# Shaping a helical minibinder against ribosomal protein uL10

A protein surface that mixes hydrocarbon with charge poses a double problem. A binder must cover the nonpolar side chains closely enough to displace water, yet leave each nearby charge with either solvent or a partner. The target here, large ribosomal subunit protein uL10 from Nostoc sp., presented such a surface, built largely from helices and loops.

Target sequence: MGRTLENKKEIVADLKETLGESTLALVIEYQGLTVAEITDLRKRLRPSGTVCKVTKNTLMGIAIQDDEKWQPLSELLKGSSAFLLVKEDFSSAIKAYQEFQKVTKKTELRGGVMEGRLLKEPDVKALGDLPSKEQLMGQIAGAINALATKIAVGINEVPGGLARALQAVADKENGGDDSAA

The starting binder had 69 residues and three helices: SEDLERTYRAAQRLLVNFLLVPSVEEMERDTRELLREYRGVISPAAYEELKAIARVILRAHKKKMRALQ

Computed backbone of the complex, before any changes:
């Protein structure tokens, strides 16, 4: 018999609260993970503020049924699911999960949801390639601190680290312009 | 620091939209709405930088959409 009705309501309420604080939800197939492996995953996810919830698909289904933002998760609610609920530093969270998957080889990414959109594995991989919170904040802080200098010199600059992520797209154009400006 | 946090969140949303938004028209609309959201919320200096970031991302998104045709 496992759970009482009251206990199920508490789990659903916790899921709703955690989802409300989340920007990305990932669903992994986790069958066969030991307690030690789940603990290791949680340790790896902690720096990004990501919570791993192992719970029944039916309880998650109840938690999202009236939530337009998270409703696309219903497409992923099958099999043995673990939910990685990411607060804001999703590139670090995705990389941490990918390293865990590489080491254990016991999980597969089923997909995710962000901003009301269903994500497939390639979409999640691309999100993982974005700069981490620390990297992006450092780049933004650098650009803000350089503003007075840029005005005084009158220069053609793009904020450096943000430009690196976008440069890969630009480099695939046949423009051949390592342009001076 | 609160200025930096807010600017980070705006920039993050722009980068996510670059990856996920499937049309130039939608991306331009969403970017205008985002910039309107942050006007008066962050310092004028940070807002000018956010606009510069948004222009770079919009240009890259247009190139991405053309390449996917």
């Amino acid at each position: 018999m496992g759970r009482t009705l009251e206990n199920k309501k508490e789990i659903v309420a916790d899921l709703k609260e955690t989802l409300g604080e989340s920007t990305l939800a990932l669903v992994i197939e986790y069958q066969g993970l030991t307690v030690a492996e789940i603990t290791d995953l949680r340790k790896r996810l902690r720096p990004s503020g990501t919570v791993c919830k192992v719970t029944k698909n039916t309880l998650m289904g109840i938690a999202i049924q009236d939530d337009e933002k998270w409703q696309p998760l219903s497409e992923l609610l099958k099999g043995s699911s673990a939910f990685l609920l990411v607060k804001e530093d999703f590139s670090s969270a995705i990389k941490a999960y990918q390293e865990f998957q590489k080491v254990t080889k016991k999980t597969e990414l089923r997909g995710g949801v962000m901003e009301g959109r269903l994500l497939k594995e390639p979409d999640v991989k691309a999100l993982g390639d974005l700069p981490s919170k620390e990297q992006l904040m450092g780049q933004i802080a650098g650009a803000i601190n350089a503003l007075a200098t840029k005005i005084a010199v009158g220069i053609n600059e793009v904020p450096g680290g943000l430009a690196r992520a976008l440069q890969a797209v630009a480099d695939k154009e046949n423009g051949g312009d390592d342009s001076a400006a | 620091s609160e200025d930096l946090e807010r600017t980070y969140r705006a920039a993050q949303r722009l980068l996510v939209n670059f990856l996920l938004v499937p049309s130039v028209e939608e991306m331009e609309r969403d970017t205008r709405e985002l910039l309107r959201e942050y006007r008066g919320v962050i310092s004028p200096a940070a807002y000018e930088e956010l606009k510069a970031i948004a222009r770079v991302i919009l240009r890259a998104h247009k190139k991405k959409m053309r390449a996917l045709q």

All structures and effects on binding were computed rather than measured, and they may be mistaken. Each design was made from the baseline, meaning the best design up to that point, and compared with it. Residues of uL10 are marked as the target's; all others belong to the binder.

## The contact with target L166 and the edge of helix 2

The first design combined F18I in helix 1 with A60I in helix 3. Both original residues rested against target L166. The predicted verdict was that the pair destabilized binding. No reliable bound arrangement emerged, and the mutations were dropped. Removing an aromatic ring while enlarging a small side chain may have spoiled the fit around the leucine, but their effects could not be separated.

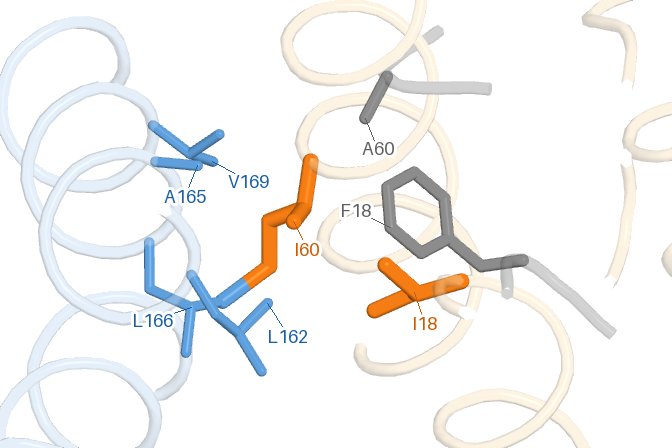
F18I and A60I near target L162, A165, L166 and V169, with old side chains in gray, new ones in orange and target residues in blue. The close-ups each come from a single predicted structure, whose polar contacts are dashed; the text counts only contacts that most of the models share.

D30R reversed the charge of a helix 2 residue that had no persistent contact with the target. Our model suggested that the mutation had little effect on recognition, so the baseline stood. The arginine found no partner either. Elsewhere, target R117 lost its salt bridge with binder E26 and gained a backbone hydrogen bond with binder L20, changes that may have offset each other.

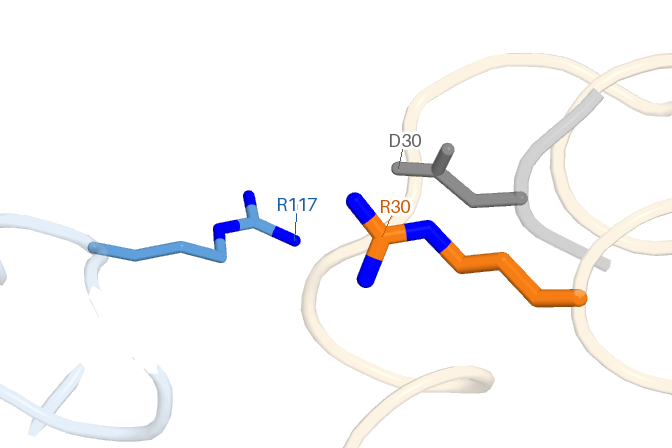
D30R shown with target R117.

## The far end of helix 1 and its neighbors

L19V shortened a side chain that lay against target A126, L127 and L130. The likely effect, as computed, was stronger binding, and this design became the baseline. Valine kept the same partners, although binder F18 lost its contact with target L166. The patch apparently did not need leucine's reach, and a more compact hydrophobic group may have let the helix sit more comfortably.

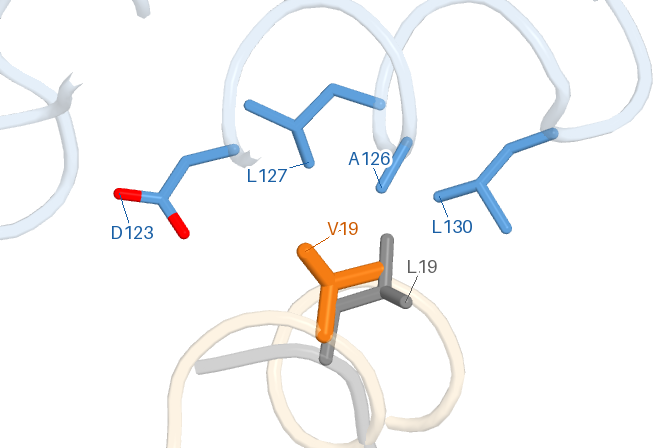
L19V beside target D123, A126, L127 and L130.

Consider next L20A, at the adjacent leucine, which touched target M114, R117 and L119. Relative to the baseline, predicted affinity was greatly lowered. The binder could no longer be placed with confidence, and leucine was retained. Alanine's lone methyl group probably could not cover the surface offered by the target's methionine, leucine and arginine stem.

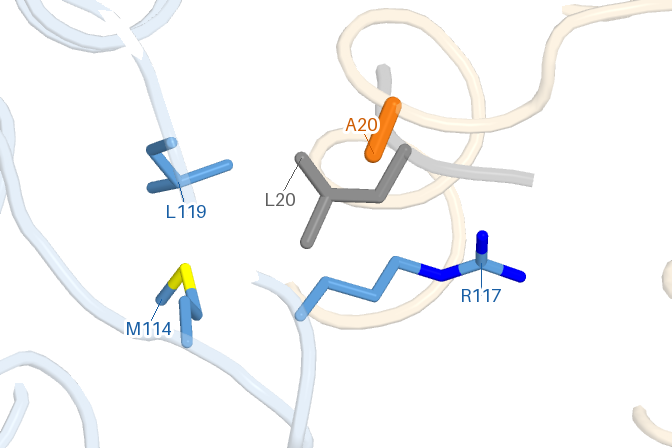
L20A facing target M114, R117 and L119.

E5D and V19I altered both ends of helix 1. E5 formed a salt bridge with target K133 while lying near the like charge of target E88, and V19 met target A126, L127 and L130. The computed verdict on the pair was destabilizing for binding, and neither was kept. Aspartate preserved the bridge and isoleucine the hydrophobic contacts, but binder L4 parted from target A141. A shorter acid or a bulkier residue 19 could each have nudged the helix.

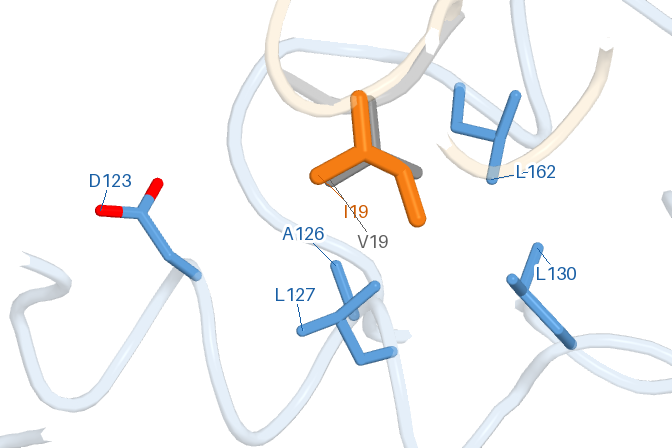
V19I near target D123, A126, L127, L130 and L162, with the old binder laid onto the new pose.

## The flanking helices

E49V and I53F were introduced together in helix 3, where E49 lay against target A143 and I53 only grazed target I140. Our model suggested that the pair enhanced recognition, and both were carried forward. V49 touched target A143 and I144, whereas F53 had no consistent partner in this structure. Replacing a carboxylate with hydrocarbon beside a nonpolar surface plausibly reduced the cost of shedding water, though neither mutation was tested alone.

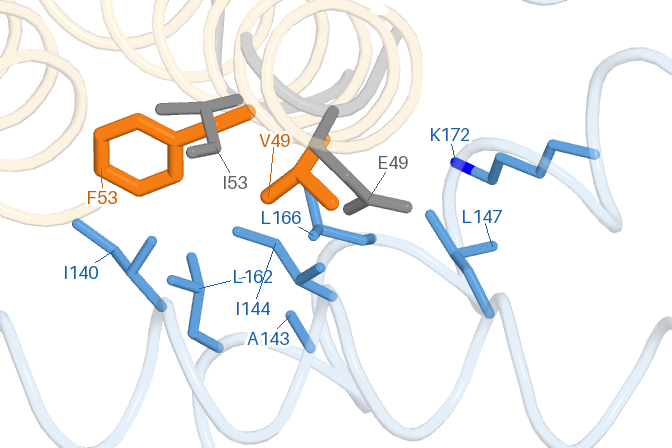
E49V and I53F with target residues including I140, A143, I144, L147 and L162.

E26K reversed the charge of the helix 2 glutamate that paired with target R117. The expected effect was stronger binding, and K26 joined the baseline. The lysine made no lasting target contact, while binder L20 gained a backbone hydrogen bond with target R117. Releasing the arginine may have helped, but the same exchange had accompanied D30R without benefit, so it was at best a partial explanation.

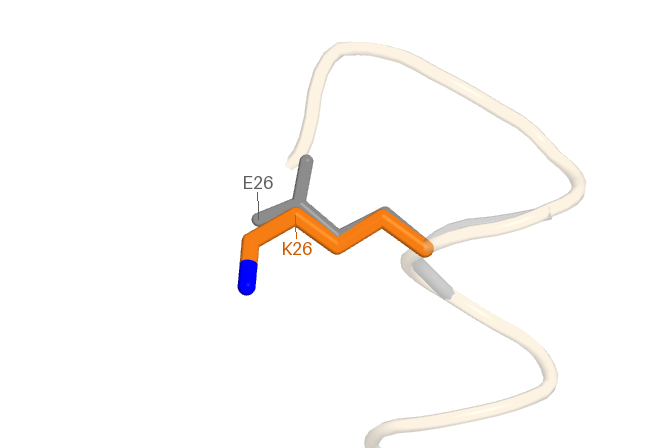
E26K, with the old binder laid onto the new pose and no target residue close enough to be drawn.

D30R was then considered in this new background, where D30 still had no regular partner on the target. Relative to the baseline, modelled affinity was raised, and the mutation was adopted. R30 itself did not engage the target, but L15 and F18 now reached target L166, and F18 also met target V169. The effect was therefore probably indirect, perhaps through the arrangement of the binder's helices. A mutation that was neutral in one sequence had proved favorable in another.

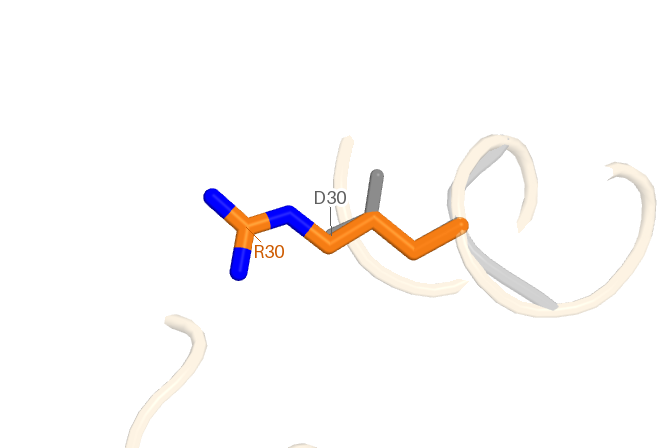
D30R, with the old binder overlaid on the new pose and no target residue near enough to show.

L68F placed an aromatic ring near the end of helix 3, where leucine touched target N174. The predicted verdict was neutral for binding, and L68 stayed. Phenylalanine made no sustained contact, which suggested that this peripheral meeting with a polar residue contributed little.

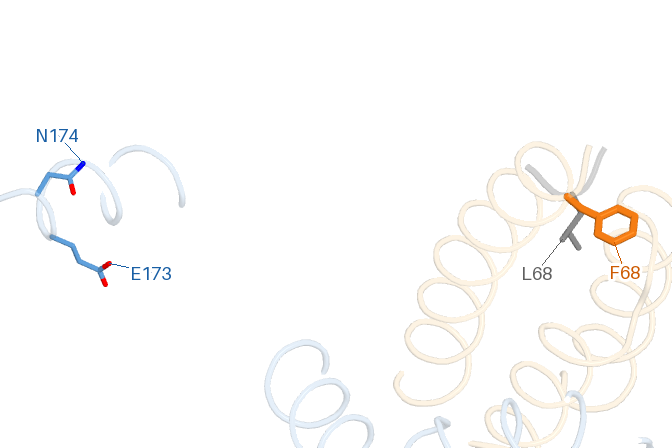
L68F near target E173 and N174.

## The face of helix 1 against target L136 and M137

Y8I was paired with V19I. Y8 lay across target K133, L136 and M137, while V19 occupied the patch of target A126, L127 and L130. The likely effect, by prediction, was much weaker binding, and the design was set aside. I19 kept valine's partners, but I8 reached only target M137. Binder A11, Q12 and F18 lost contact with target L136, F90 and L166, respectively, although F18 gained target A170. Loss of the broad ring was a plausible cause, but V19I had now appeared in two unfavorable pairs and could have shared the blame.

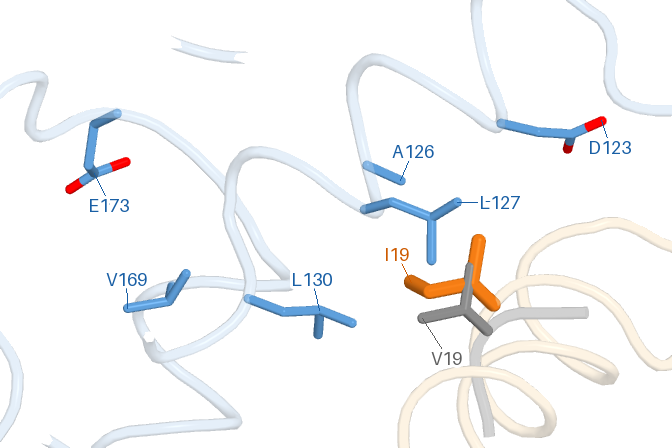
V19I with target residues including D123, A126, L127 and L130.

Consider Y8F, which removed only the hydroxyl from the ring lying on target K133, L136 and M137. Computed affinity was neither clearly raised nor lowered, and the baseline kept tyrosine. Phenylalanine preserved those contacts and also touched target E88. The aromatic surface therefore appeared sufficient at this position without the hydroxyl.

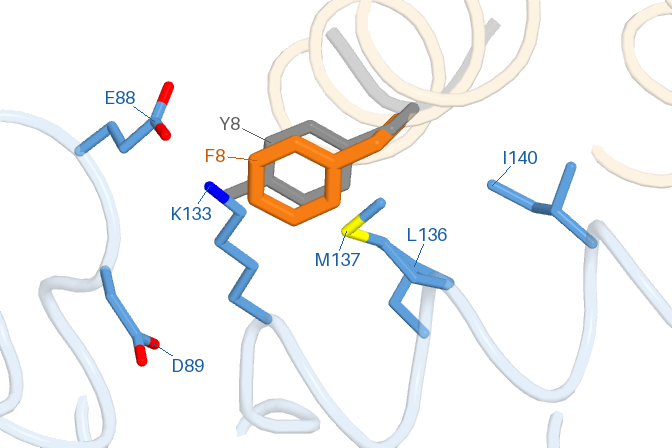
Y8F among target E88, D89, K133, L136, M137 and I140.

L4I and I57Q changed separate hydrophobic contacts: L4 met target M137, I140 and A141, and I57 in helix 3 met target L166. The modelled verdict was that the pair destabilized binding, so both were discarded. I4 retained only target A141, and Q57 had no stable partner. The binder shifted, taking L15 and F18 off target L166 and F18 off target V169. Either branching close to the backbone at position 4 or a polar amide at position 57 could have loosened the fit.

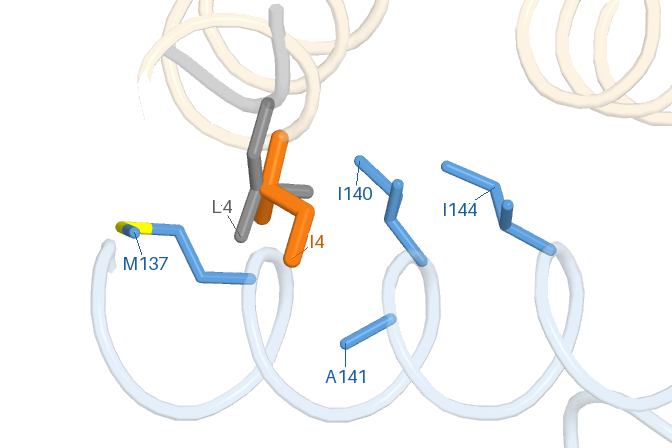
L4I beside target M137, I140, A141 and I144.

Q12L replaced a glutamine that hydrogen-bonded to the backbone of target E88 and leaned on target F90. Our model suggested that the mutation hindered recognition, and Q12 remained. Leucine touched target F90 and L136, but its side chain could form no hydrogen bond. The binder moved, again losing the helix 1 contacts with target L166 and V169. Because hydrogen bonds are directional, glutamine may have held the helix in register as hydrocarbon could not.

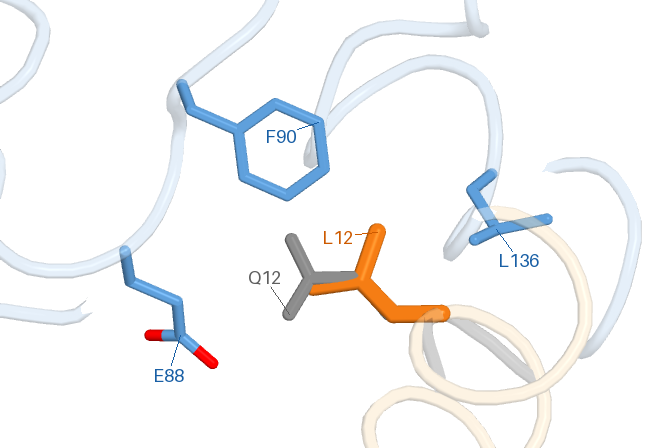
Q12L with target E88, F90 and L136.

A11L enlarged a small residue that sat against target L136. Binding was expected to become neither stronger nor weaker, and alanine was retained. Leucine reached target I140 as well as L136, but binder F53, which by now touched target L136 in the baseline, lost that contact. Binder V56 also left target V158. Gains on helix 1 seemed to come at the expense of helix 3.

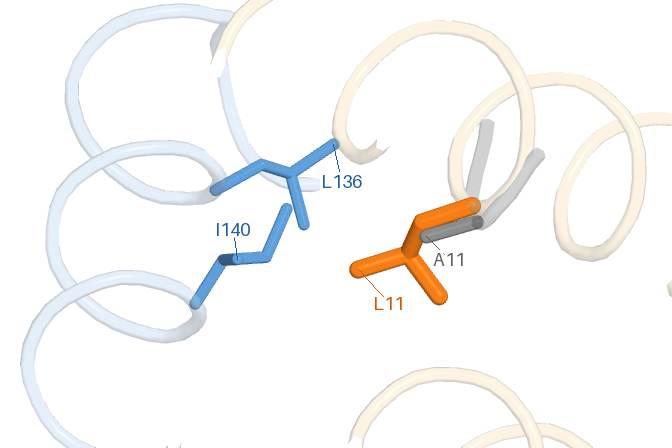
A11L against target L136 and I140.

## The ends of the binding helices

Consider L20E, which put an acid where leucine touched target L119 and shared a backbone hydrogen bond with target R117. Relative to the baseline, predicted affinity fell sharply, and the mutation was rejected. Glutamate lay against both residues and even formed a salt bridge with the arginine. Binder V19 gained target D123, but binder L15, F18 and F53 lost target L166, V169 and P159, respectively. Together with L20A, this implied a need for nonpolar bulk, since the ion pair probably could not repay the cost of partly burying a charge.

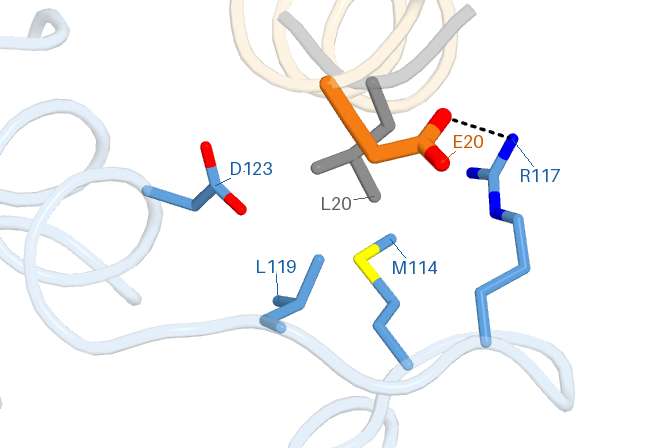
L20E near target M114, R117, L119 and D123.

E5R reversed the charge of the glutamate that bridged to target K133, touched target M137 and lay near target E88. The computed verdict was destabilizing for binding, so E5 was kept. Arginine merely brushed target M137; binder F18 gained target A170, and binder F53 lost target L136. The glutamate's attraction to the lysine apparently outweighed any repulsion from the neighboring acid.

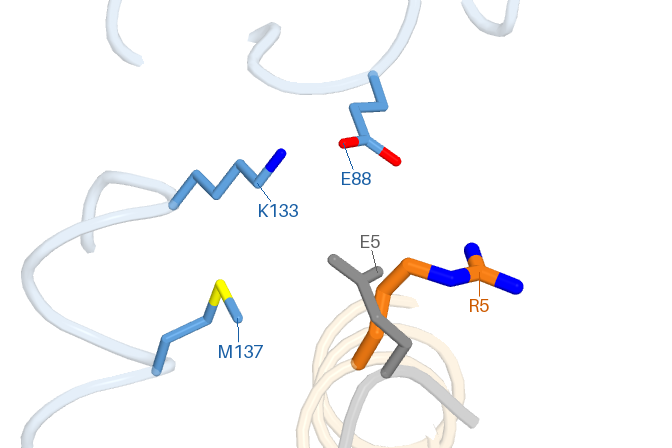
E5R with target E88, K133 and M137.

L4F and V19H put rings at both ends of helix 1, where L4 covered target M137, I140 and A141 and V19 covered target A126, L127 and L130. Our model suggested that the pair severely hindered recognition, and the baseline was unchanged. F4 met target A141 and I144, while H19 kept only target A126. In the displaced binder, V16 gained target L127, but L15 and F18 left target L166 and F53 left target Q139. A bulky phenyl group, a polar imidazole on a nonpolar patch, or both may have prevented close seating.

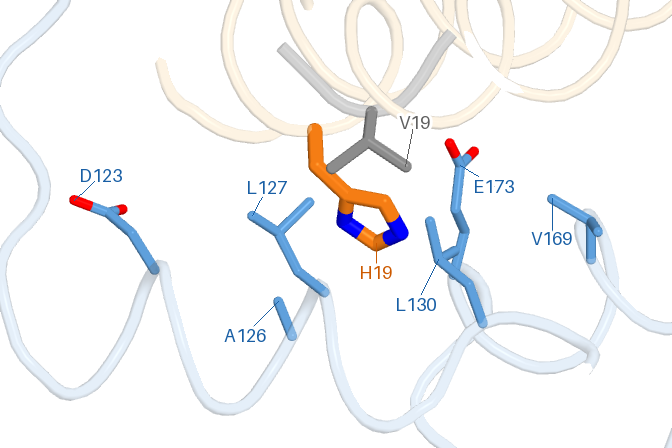
V19H with target residues including D123, A126, L127 and L130.

A67G removed a methyl group near the end of helix 3, where alanine only skimmed target N174. The likely effect, as modelled, was binding of about the same strength, and A67 stayed. Glycine made the same faint contact, and its greater flexibility probably mattered little so near the terminus.

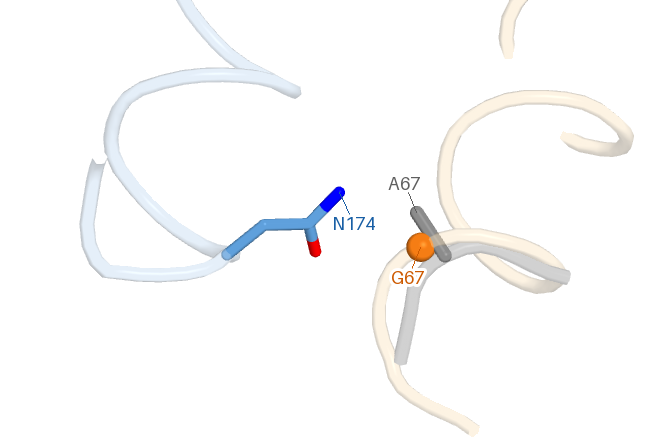
A67G beside target N174.

## The interface as a whole

The best design overall carried L19V, E26K, D30R, E49V and I53F. It was predicted to bind far better than the starting binder, and its interface was modelled with confidence.

Final sequence: SEDLERTYRAAQRLLVNFVLVPSVEKMERRTRELLREYRGVISPAAYEVLKAFARVILRAHKKKMRALQ

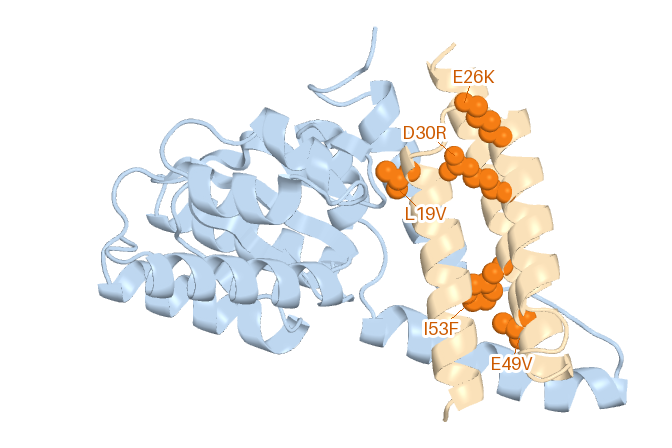
The whole final complex, with the target in pale blue, the binder in pale orange and side chains that differ from the start as orange spheres.

The predictions favored a closely fitted hydrophobic face on helix 1. It had leucine at position 4 against target M137, I140 and A141, tyrosine or phenylalanine at 8 across target K133, L136 and M137, compact valine at 19 on target A126, L127 and L130, and leucine at 20 beside target L119. Polar residues were favored where they had particular partners: an acid at position 5 for target K133, and glutamine at 12 for the backbone of target E88.

Helix 3 extended the nonpolar surface. V49 and F53 were favored as a pair, with valine on target A143 and I144 and the ring, in the final model, among target L136, Q139, I140, V158, P159 and L162. Binder L15, F18, I57 and A60 surrounded target L166. On helix 2, basic residues at 26 and 30 were favored in this background, apparently for indirect reasons.

The predictions argued against shrinking residue 20 or making it acidic, reversing the charge at 5, and trading the hydrogen bond at 12 for hydrocarbon. Evidence from paired mutations also cautioned, less directly, against removing the ring at 8, enlarging V19, or reshaping L4 and the cluster around target L166. Extra bulk at position 11 and the mutations tried at 67 and 68 offered no predicted advantage.